# Side-chain edits in a minibinder against a bacterial family 28 glycosyl transferase

The target is a bacterial protein of glycosyl transferase family 28, possibly a single domain of it. The binding site spans several helices, including one near the C terminus, and their adjoining loops. The binder has 85 residues and four helices.

Target sequence: MIFVTVGTQLAFDRLIEAVDVWAGNNPGETVFAQIGPGQYKPKNCTFADFVPPDKANELIRTADLIISHAGMGSILTALKYQKPILVLPRKASLGEHRNEHQLATAKWLGRKPGVFVADEANDIATILSSRSQLKSGDGISEYAQPAFTDRLKDCIDLA

Starting binder sequence: NEEKEELYKAVDVLNKSYEEAIELAIEALEEDDEEEIENLFKSLLEKYGVSKEISDLLIKIMKKAFKADEEDEFLRLFAQFLVGV

The predicted pose of the binder on its target:
């Protein structure tokens, strides 16, 4: 089962439509989408506008793949449950977000194993054509990097 | 130096509260902007008794230490803290 989410606050029809078209060409795949306030209603996916948090967590735990907007919360959730995640960044230039921070989030968090980034909506079908290669990484570490805290301490000493 | 000692204590709080930082990021970040990330760090520090003055100062030191003057660079700092990238 593939879980698709745009979150709950902002529409993301560009993502939902791209996944829906792919699902229509792949009828053996089970897709459930949380579409938020989106106007595009998928034809080849089951969907809900909003999913309660407990149900969202259950969907994530049972999903084989998460497809999402490039929000840090969504990416961290997928990493926490050790699920592969494919993200499409919202673009402020298209009215999808107030700013372009999802591009930066995708850039940096996309370097983590298990995080896959579509630069454009039509990349989604291409990436999904190699779906078996979309594997989870090691998840979230248990500790902050010592190099991070050591560097802070060094800078405090110099101050 | 009391200020340096309080700053070391604040760094210790960030290290000890790492798992909590992940949960807060999941629950609270919407825009992934500098203000939200700063508020996350401050919330963790204040919960464990670090003063507002020390918290603000540590955030300034953190930005300087990682050369995070631009929003993209500050997001990189946060990604390094949270997931090591």
């Amino acid at each position: 089962m593939i879980f698709v989410t745009v979150g709950t606050q902002l529409a993301f029809d560009r993502l939902i439509e791209a996944v829906d078209v792919w699902a229509g060409n792949n009828p053996g795949e089970t897709v459930f989408a949380q579409i938020g306030p989106g106007q595009y209603k998928p034809k080849n996916c089951t969907f809900a506008d909003f999913v309660p948090p407990d149900k969202a967590n259950e969907l994530i735990r049972t999903a084989d793949l998460i497809i999402s907007h490039a929000g840090m919360g969504s990416i961290l959730t997928a990493l926490k449950y050790q699920k592969p995640i494919l993200v499409l960044p919202r673009k402020a230039s298209l009215g999808e977000h107030r700013n372009e921070h999802q591009l930066a989030t995708a850039k940096w968090l996309g370097r983590k194993p298990g995080v896959f980034v579509a630069d454009e909506a039509n990349d989604i079908a291409t990436i999904l054509s190699s779906r078996s290669q979309l594997k989870s990484g090691d998840g979230i570490s248990e500790y902050a990097q010592p190099a991070f805290t050591d560097r802070l301490k060094d800078c405090i000493d110099l101050a | 130096n009391e200020e340096k000692e309080e700053l070391y204590k604040a760094v210790d709080v960030l290290n000890k509260s790492y798992e909590e930082a992940i949960e807060l990021a999941i629950e609270a970040l919407e825009e992934d902007d500098e203000e939200e990330i700063e508020n996350l760090f401050k919330s963790l520090l204040e919960k464990y008794g670090v003063s507002k003055e020390i918290s603000d100062l540590l955030i300034k030191i953190m930005k300087k230490a990682f050369k995070a003057d631009e929003e993209d660079e500050f997001l990189r700092l946060f990604a390094q803290f949270l997931v090591g990238v």

The site includes the target's Met72 and Leu76, a helical face running from His101 to Leu109, a loop from Ile140 to Gln145, and the helix bearing Phe148, Leu152 and Ile156. All structures and outcomes here are computed, and none has been confirmed by experiment. Each design is built on and compared with the incumbent, the best binder so far.

## Design 1: E19R

Glu19, in binder helix 1, has no stable contact with the target. With E19R, the binder is predicted to bind more avidly, and this design becomes the incumbent. Arg19 hydrogen-bonds to the target backbone at Ile140 and Ser141 and lies against Ile140 and Glu142. It probably helps by offering the loop hydrogen-bond donors while removing a negative charge near Glu142.

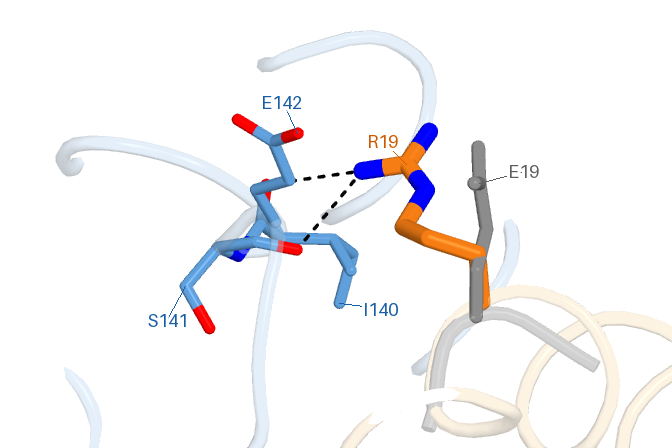
E19R beside target Ile140, Ser141 and Glu142, with the old side chain gray, the new one orange and target residues blue. In every panel, a dashed line is a polar contact in that particular model; some don't hold up in repeat predictions, and the text doesn't count them.

## Design 2: I61V and E71H

Ile61, in binder helix 3, rests on target Cys155 and Ile156, while Glu71 in helix 4 makes no lasting contact. The I61V/E71H form grips the target more tightly in the prediction, and both edits are carried forward. Val61 keeps Cys155, and His71 packs against and hydrogen-bonds to target His101. Binder Lys64 and Ala79 also gain contacts. The histidine pairing is a plausible cause, but neither edit is tested alone.

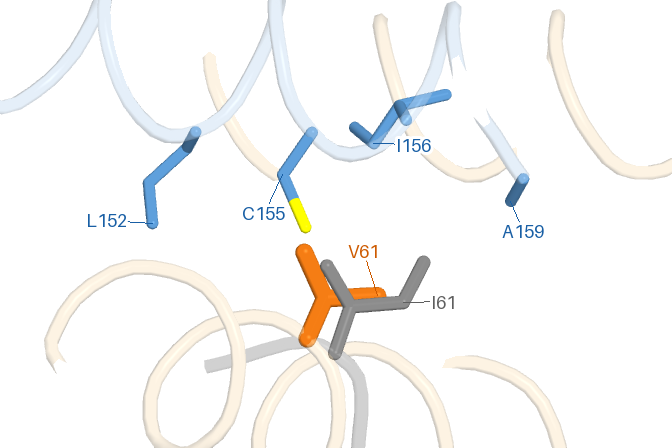
I61V with target Leu152, Cys155, Ile156 and Ala159.

## Design 3: N15Q

Asn15, in binder helix 1, hydrogen-bonds to the backbone of target Ala144. Under N15Q, the computed interaction is essentially unaffected, and the incumbent stays. The longer Gln15 gives up that bond and touches target Thr149 instead, apparently an even trade.

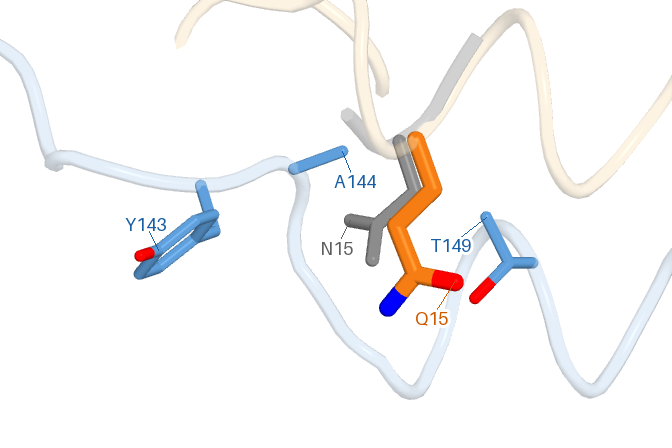
N15Q with target Tyr143, Ala144 and Thr149.

## Design 4: N15Q and Q80G

The Asn15 edit is now paired with one at Gln80 in binder helix 4, which grazes target Gln145 and Phe148. When both enter the incumbent, predicted binding declines, and neither is kept. Gln15 again reaches Thr149, Gly80 only skims Phe148, and binder Tyr18 and Arg19 lose their bonds to target Ser141. Since N15Q alone is neutral, Q80G is the likelier cause, perhaps because glycine destabilizes helices.

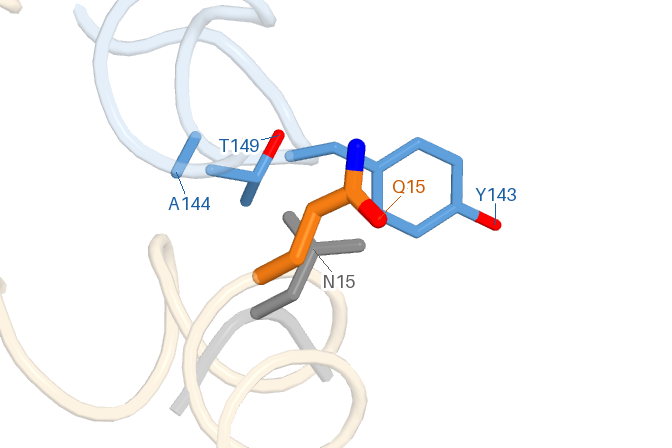
N15Q, in the double edit, with target Tyr143, Ala144 and Thr149.

## Design 5: H71K and D72E

In binder helix 4, His71 pairs with target His101, and Asp72 forms a salt bridge with Lys107 and both hydrogen bonds and packing with Trp108. Swapping in H71K and D72E is expected to leave a much weaker binder, so the incumbent stands. Lys71 hardly reaches His101, and Glu72 keeps the salt bridge but not the hydrogen bonds. Either loss could matter, and preserving the charge at 72 does not rescue the pair.

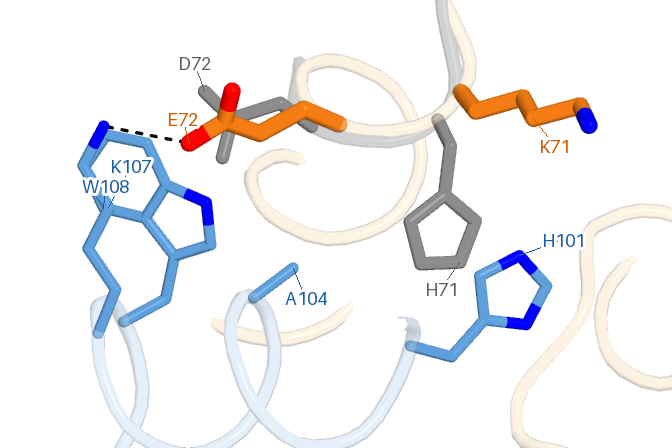
H71K and D72E with target His101, Ala104, Lys107 and Trp108.

## Design 6: R19H

Binder Arg19 hydrogen-bonds to the target backbone at Ile140 and Ser141. With R19H, the model suggests the binder may well bind about as before, and arginine is retained. His19 bonds to the backbone of Ser141 and Glu142 instead. The position seems to need a donor for this loop rather than arginine specifically.

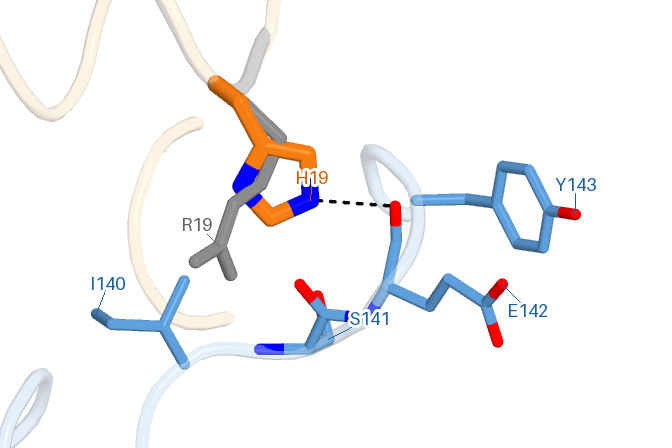
R19H with target Ile140, Ser141, Glu142 and Tyr143.

## Design 7: A79R

Ala79, in binder helix 4, sits against target Trp108 and Leu109. The A79R form is predicted to grip less tightly and is set aside. Arg79 hydrogen-bonds to target Thr105 and the His101 backbone, but binder Tyr18 and Arg19 lose their bonds to Ser141. A bulky, charged residue in this snug spot may disturb the wider fit by more than its new bonds repay.

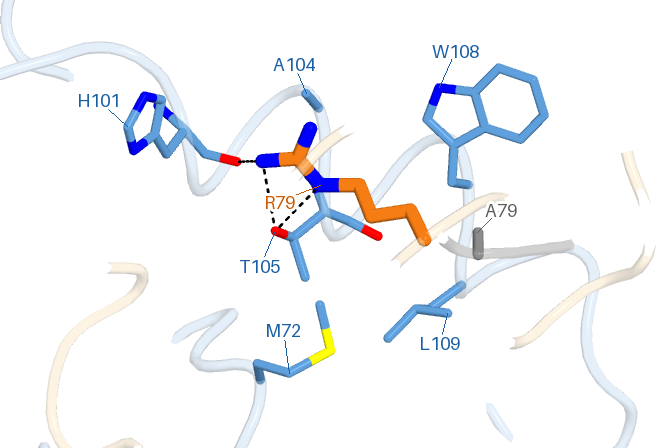
A79R with target His101, Ala104, Thr105, Trp108 and Leu109.

## Design 8: K4N and D72V

Lys4, in binder helix 1, touches target Ile156 and hydrogen-bonds to the Asp157 backbone; binder Asp72 engages Lys107 and Trp108. Under K4N/D72V, the modelled interaction is strongly disfavoured, and both edits are dropped. Asn4 keeps only Ile156, while Val72 merely brushes His101 and Ala104. Valine cannot reproduce the polar contacts of aspartate, a likely cost, although K4N may contribute.

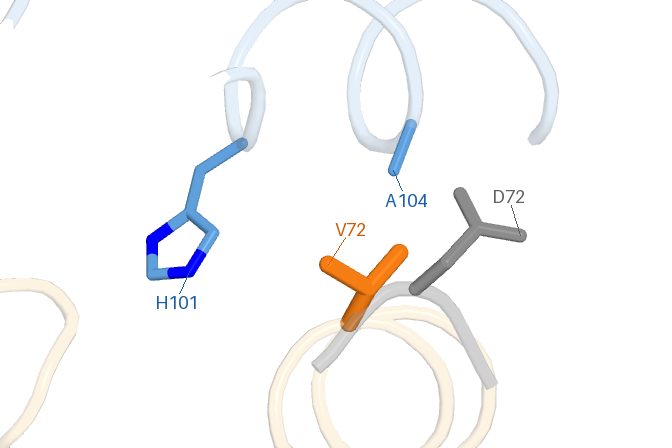
D72V with target His101 and Ala104, the old binder laid onto the new pose.

## Design 9: F81M

Phe81, in binder helix 4, packs against target Ala144 and Phe148. When F81M is introduced, predicted binding declines sharply, and phenylalanine stays. Met81 touches the same residues and adds a backbone bond to Gln145, but binder Tyr18, Arg19 and Glu31 lose contacts. A rigid aromatic ring probably fills the space beside Phe148 better than a flexible chain.

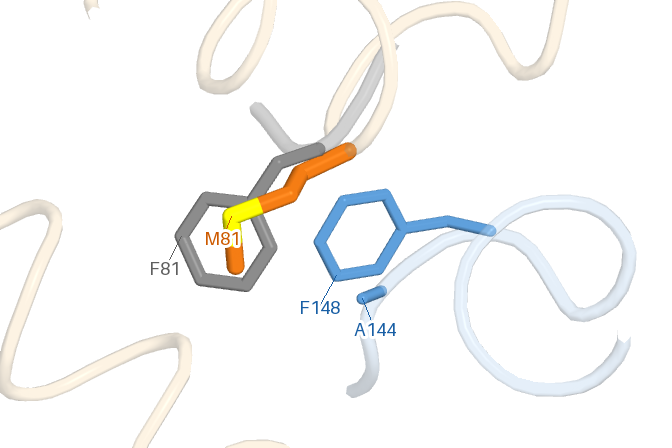
F81M with target Ala144 and Phe148.

## Design 10: E34N

Glu34, in binder helix 2, has no persistent target contact. Swapping in E34N is expected to leave a roughly equal binder, and the incumbent is unchanged. Asn34 also stays clear of the target, so the charge here appears to matter little.

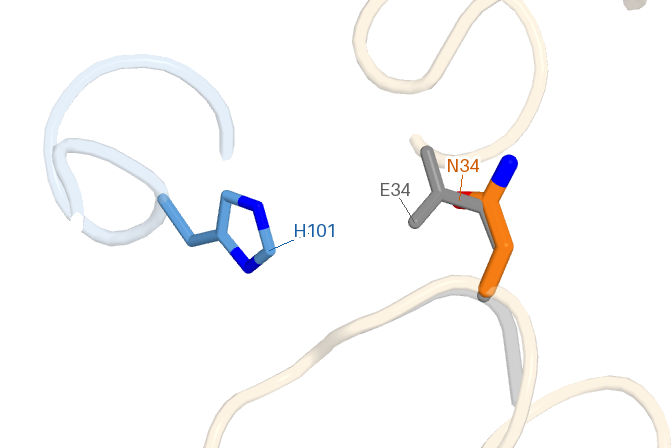
E34N with target His101.

## Design 11: V11L and Y18N

In binder helix 1, Val11 meets target Thr149, Leu152 and Lys153, while Tyr18 lies along Ile140 to Ala144 and hydrogen-bonds to Ser141. With V11L and Y18N, the binder is predicted to bind less avidly, and neither edit is adopted. Leu11 keeps the same partners, but Asn18 scarcely touches Glu142, and the binder shifts on the target. Losing the ring is the more evident explanation, though the edits are not separated.

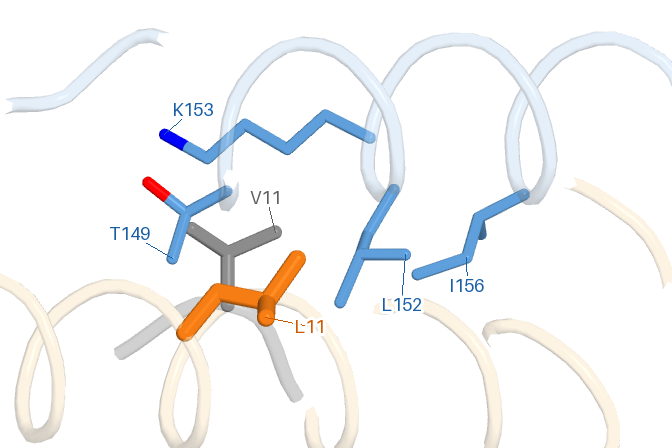
V11L with target Thr149, Leu152, Lys153 and Ile156.

## Design 12: A65D and A79V

Ala65, in binder helix 3, touches target Cys155 and hydrogen-bonds through its backbone to Arg151; binder Ala79 meets Trp108 and Leu109. The A65D/A79V form has a far looser computed grip and is discarded. Asp65 gains a salt bridge to Arg151, and Val79 keeps the alanine's partners. Crowding at either site, or partial burial of the new charge, could be responsible.

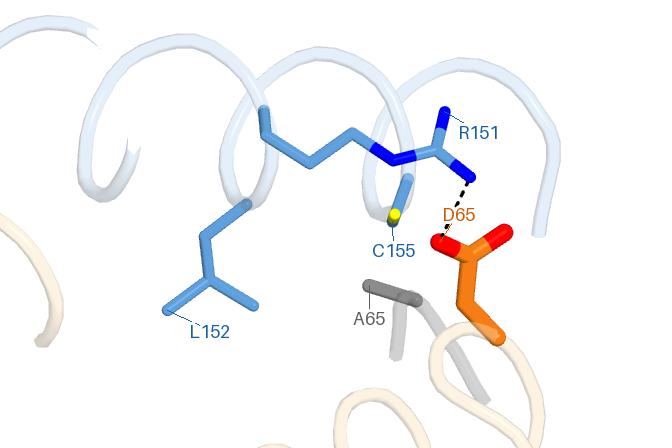
A65D with target Arg151, Leu152 and Cys155.

## Design 13: Y18A

Binder Tyr18, which covers the target loop from Ile140 to Ala144, is now edited alone. Under Y18A, interaction is predicted to be heavily disfavoured, so tyrosine remains. Ala18 reaches only Tyr143 and Ala144, and neighbouring binder Arg19 loses part of its hold. Together with design 11, this suggests that the loop needs a broad side chain across it.

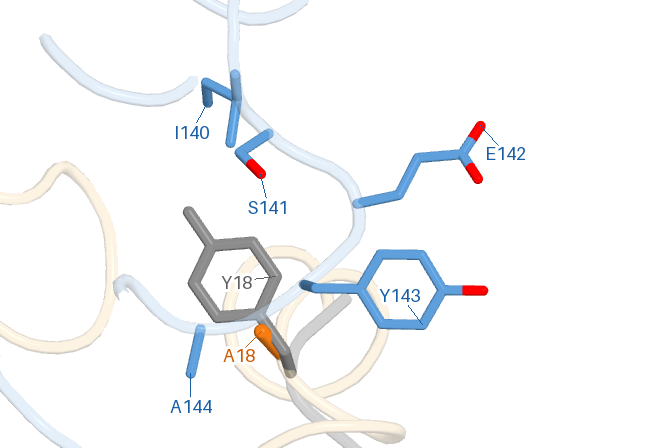
Y18A with the target loop from Ile140 to Ala144.

## Design 14: F78V

Phe78, in binder helix 4, rests on target Met72. When F78V is introduced, predicted binding improves, and this design becomes the incumbent. Val78 still touches Met72, and binder Val83 gains a contact with target Leu79. A smaller nonpolar residue may let the helix settle more comfortably, although the contacts change little.

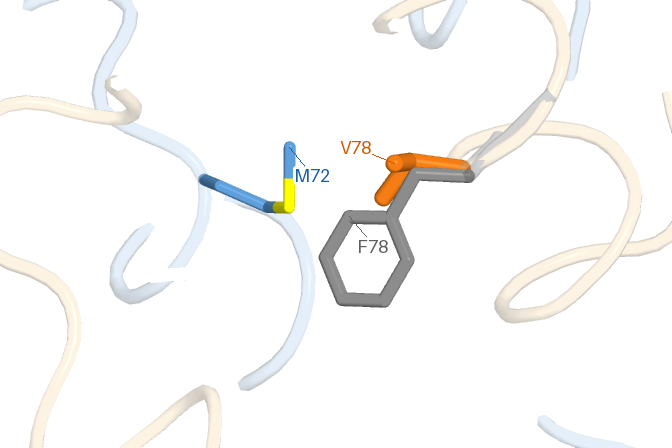
F78V with target Met72.

## Design 15: K67G

Lys67, in the binder loop after helix 3, makes no stable target contact. Swapping in K67G is expected to leave a weaker binder, and lysine is kept. Gly67 makes no contact either, while binder Lys64 slips off target Cys155. The contacts explain little, but glycine may loosen the link between helices 3 and 4.

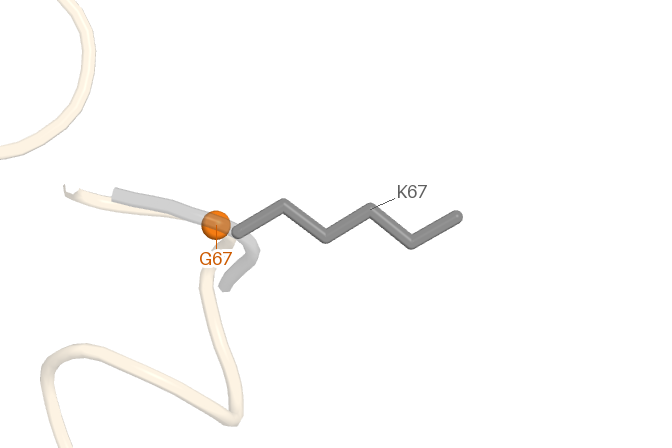
K67G, with no target residue near enough to be drawn.

## Design 16: R76T

Arg76, in binder helix 4, lies against target Trp108. With R76T, the binder is predicted to bind far less avidly, and the incumbent holds. Thr76 still touches Trp108, but binder Ala79 loses Leu109. Threonine covers less of an aromatic ring, cannot make a cation–π interaction and suits helices less well, any of which could contribute.

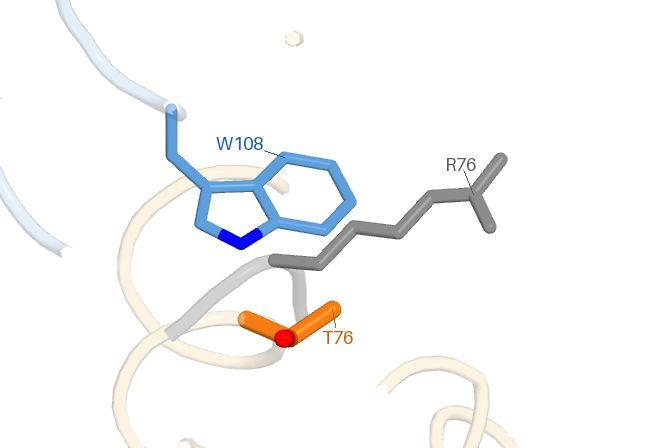
R76T with target Trp108.

## Design 17: L75R

Leu75, in binder helix 4, contacts target Ala104. The L75R form grips much less tightly in the model and is not carried forward. Arg75 hydrogen-bonds to target His101, but binder Glu31 and His71 lose contacts with that residue, and Asp72 loses a hydrogen bond to Trp108. The arginine appears to disrupt established interactions for one new bond.

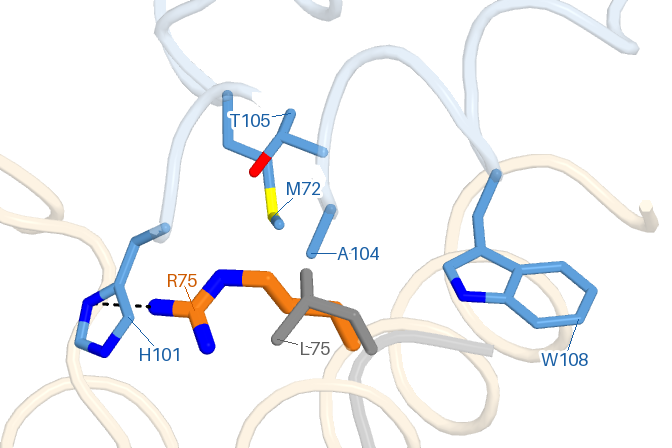
L75R with target Met72, His101, Ala104, Thr105 and Trp108.

## Design 18: V78D

Binder Val78 packs against target Met72. Under V78D, the computed interaction is strongly disfavoured, and valine stays. Asp78 hardly meets Met72, and binder Arg19, Glu31 and Lys64 lose contacts. A carboxylate is probably costly in this nonpolar setting, so the benefit of shrinking Phe78 seems to depend on staying hydrophobic.

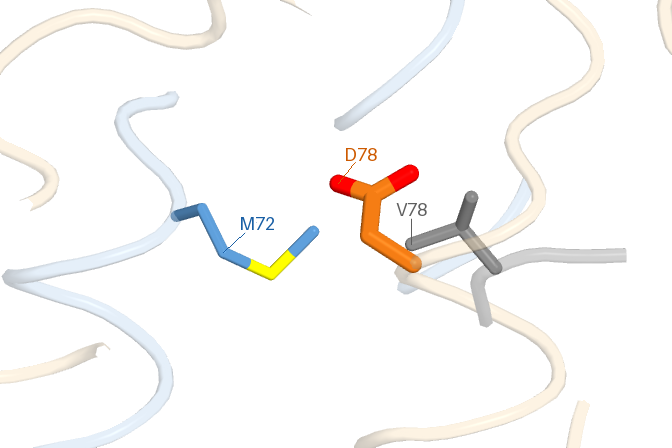
V78D with target Met72.

## Final design

The best binder overall is design 14, carrying E19R, I61V, E71H and F78V. It is predicted to bind far better than the starting binder, with a confidently modelled interface.

Final binder sequence: NEEKEELYKAVDVLNKSYREAIELAIEALEEDDEEEIENLFKSLLEKYGVSKEISDLLIKVMKKAFKADEHDEFLRLVAQFLVGV

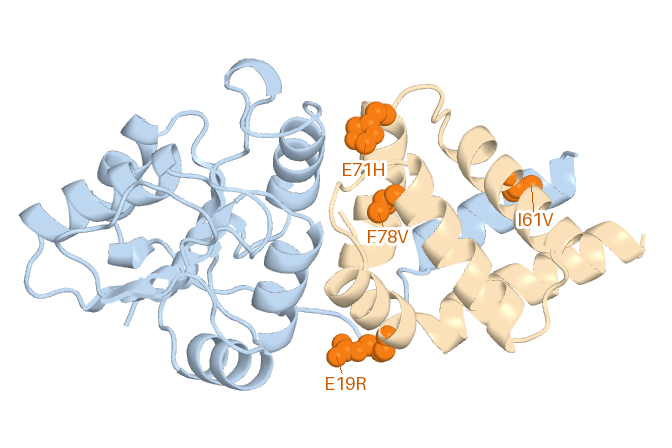
The final complex, with the target pale blue, the binder pale orange and side chains that differ from the start as orange spheres.

## What the target wants from a binder

The predictions favor a broad ring at binder position 18 and a hydrogen-bond donor, arginine or histidine, at 19, both facing the target's Ile140–Ala144 loop. The target's C-terminal helix is met largely by nonpolar binder residues, including Leu7, Val11, Val61, Phe66 and Phe81, with phenylalanine preferred to methionine at 81.

Binder helix 4 carries much of the remaining interface. The predictions favor leucine at 75, arginine at 76 against target Trp108, a compact hydrophobic residue at 78 against target Met72, and alanine at 79. Histidine at 71, aspartate at 72 and alanine at 65 also look worth keeping, though the evidence comes only from paired edits. Binder positions 15 and 34 tolerate the substitutions tried.

The predictions disfavor introducing charge at 75, 78 or 79, trimming Tyr18 or Arg76, and placing glycine at 67 or, probably, 80. A new hydrogen bond or salt bridge is no guarantee of better predicted binding, especially when existing contacts are lost with it.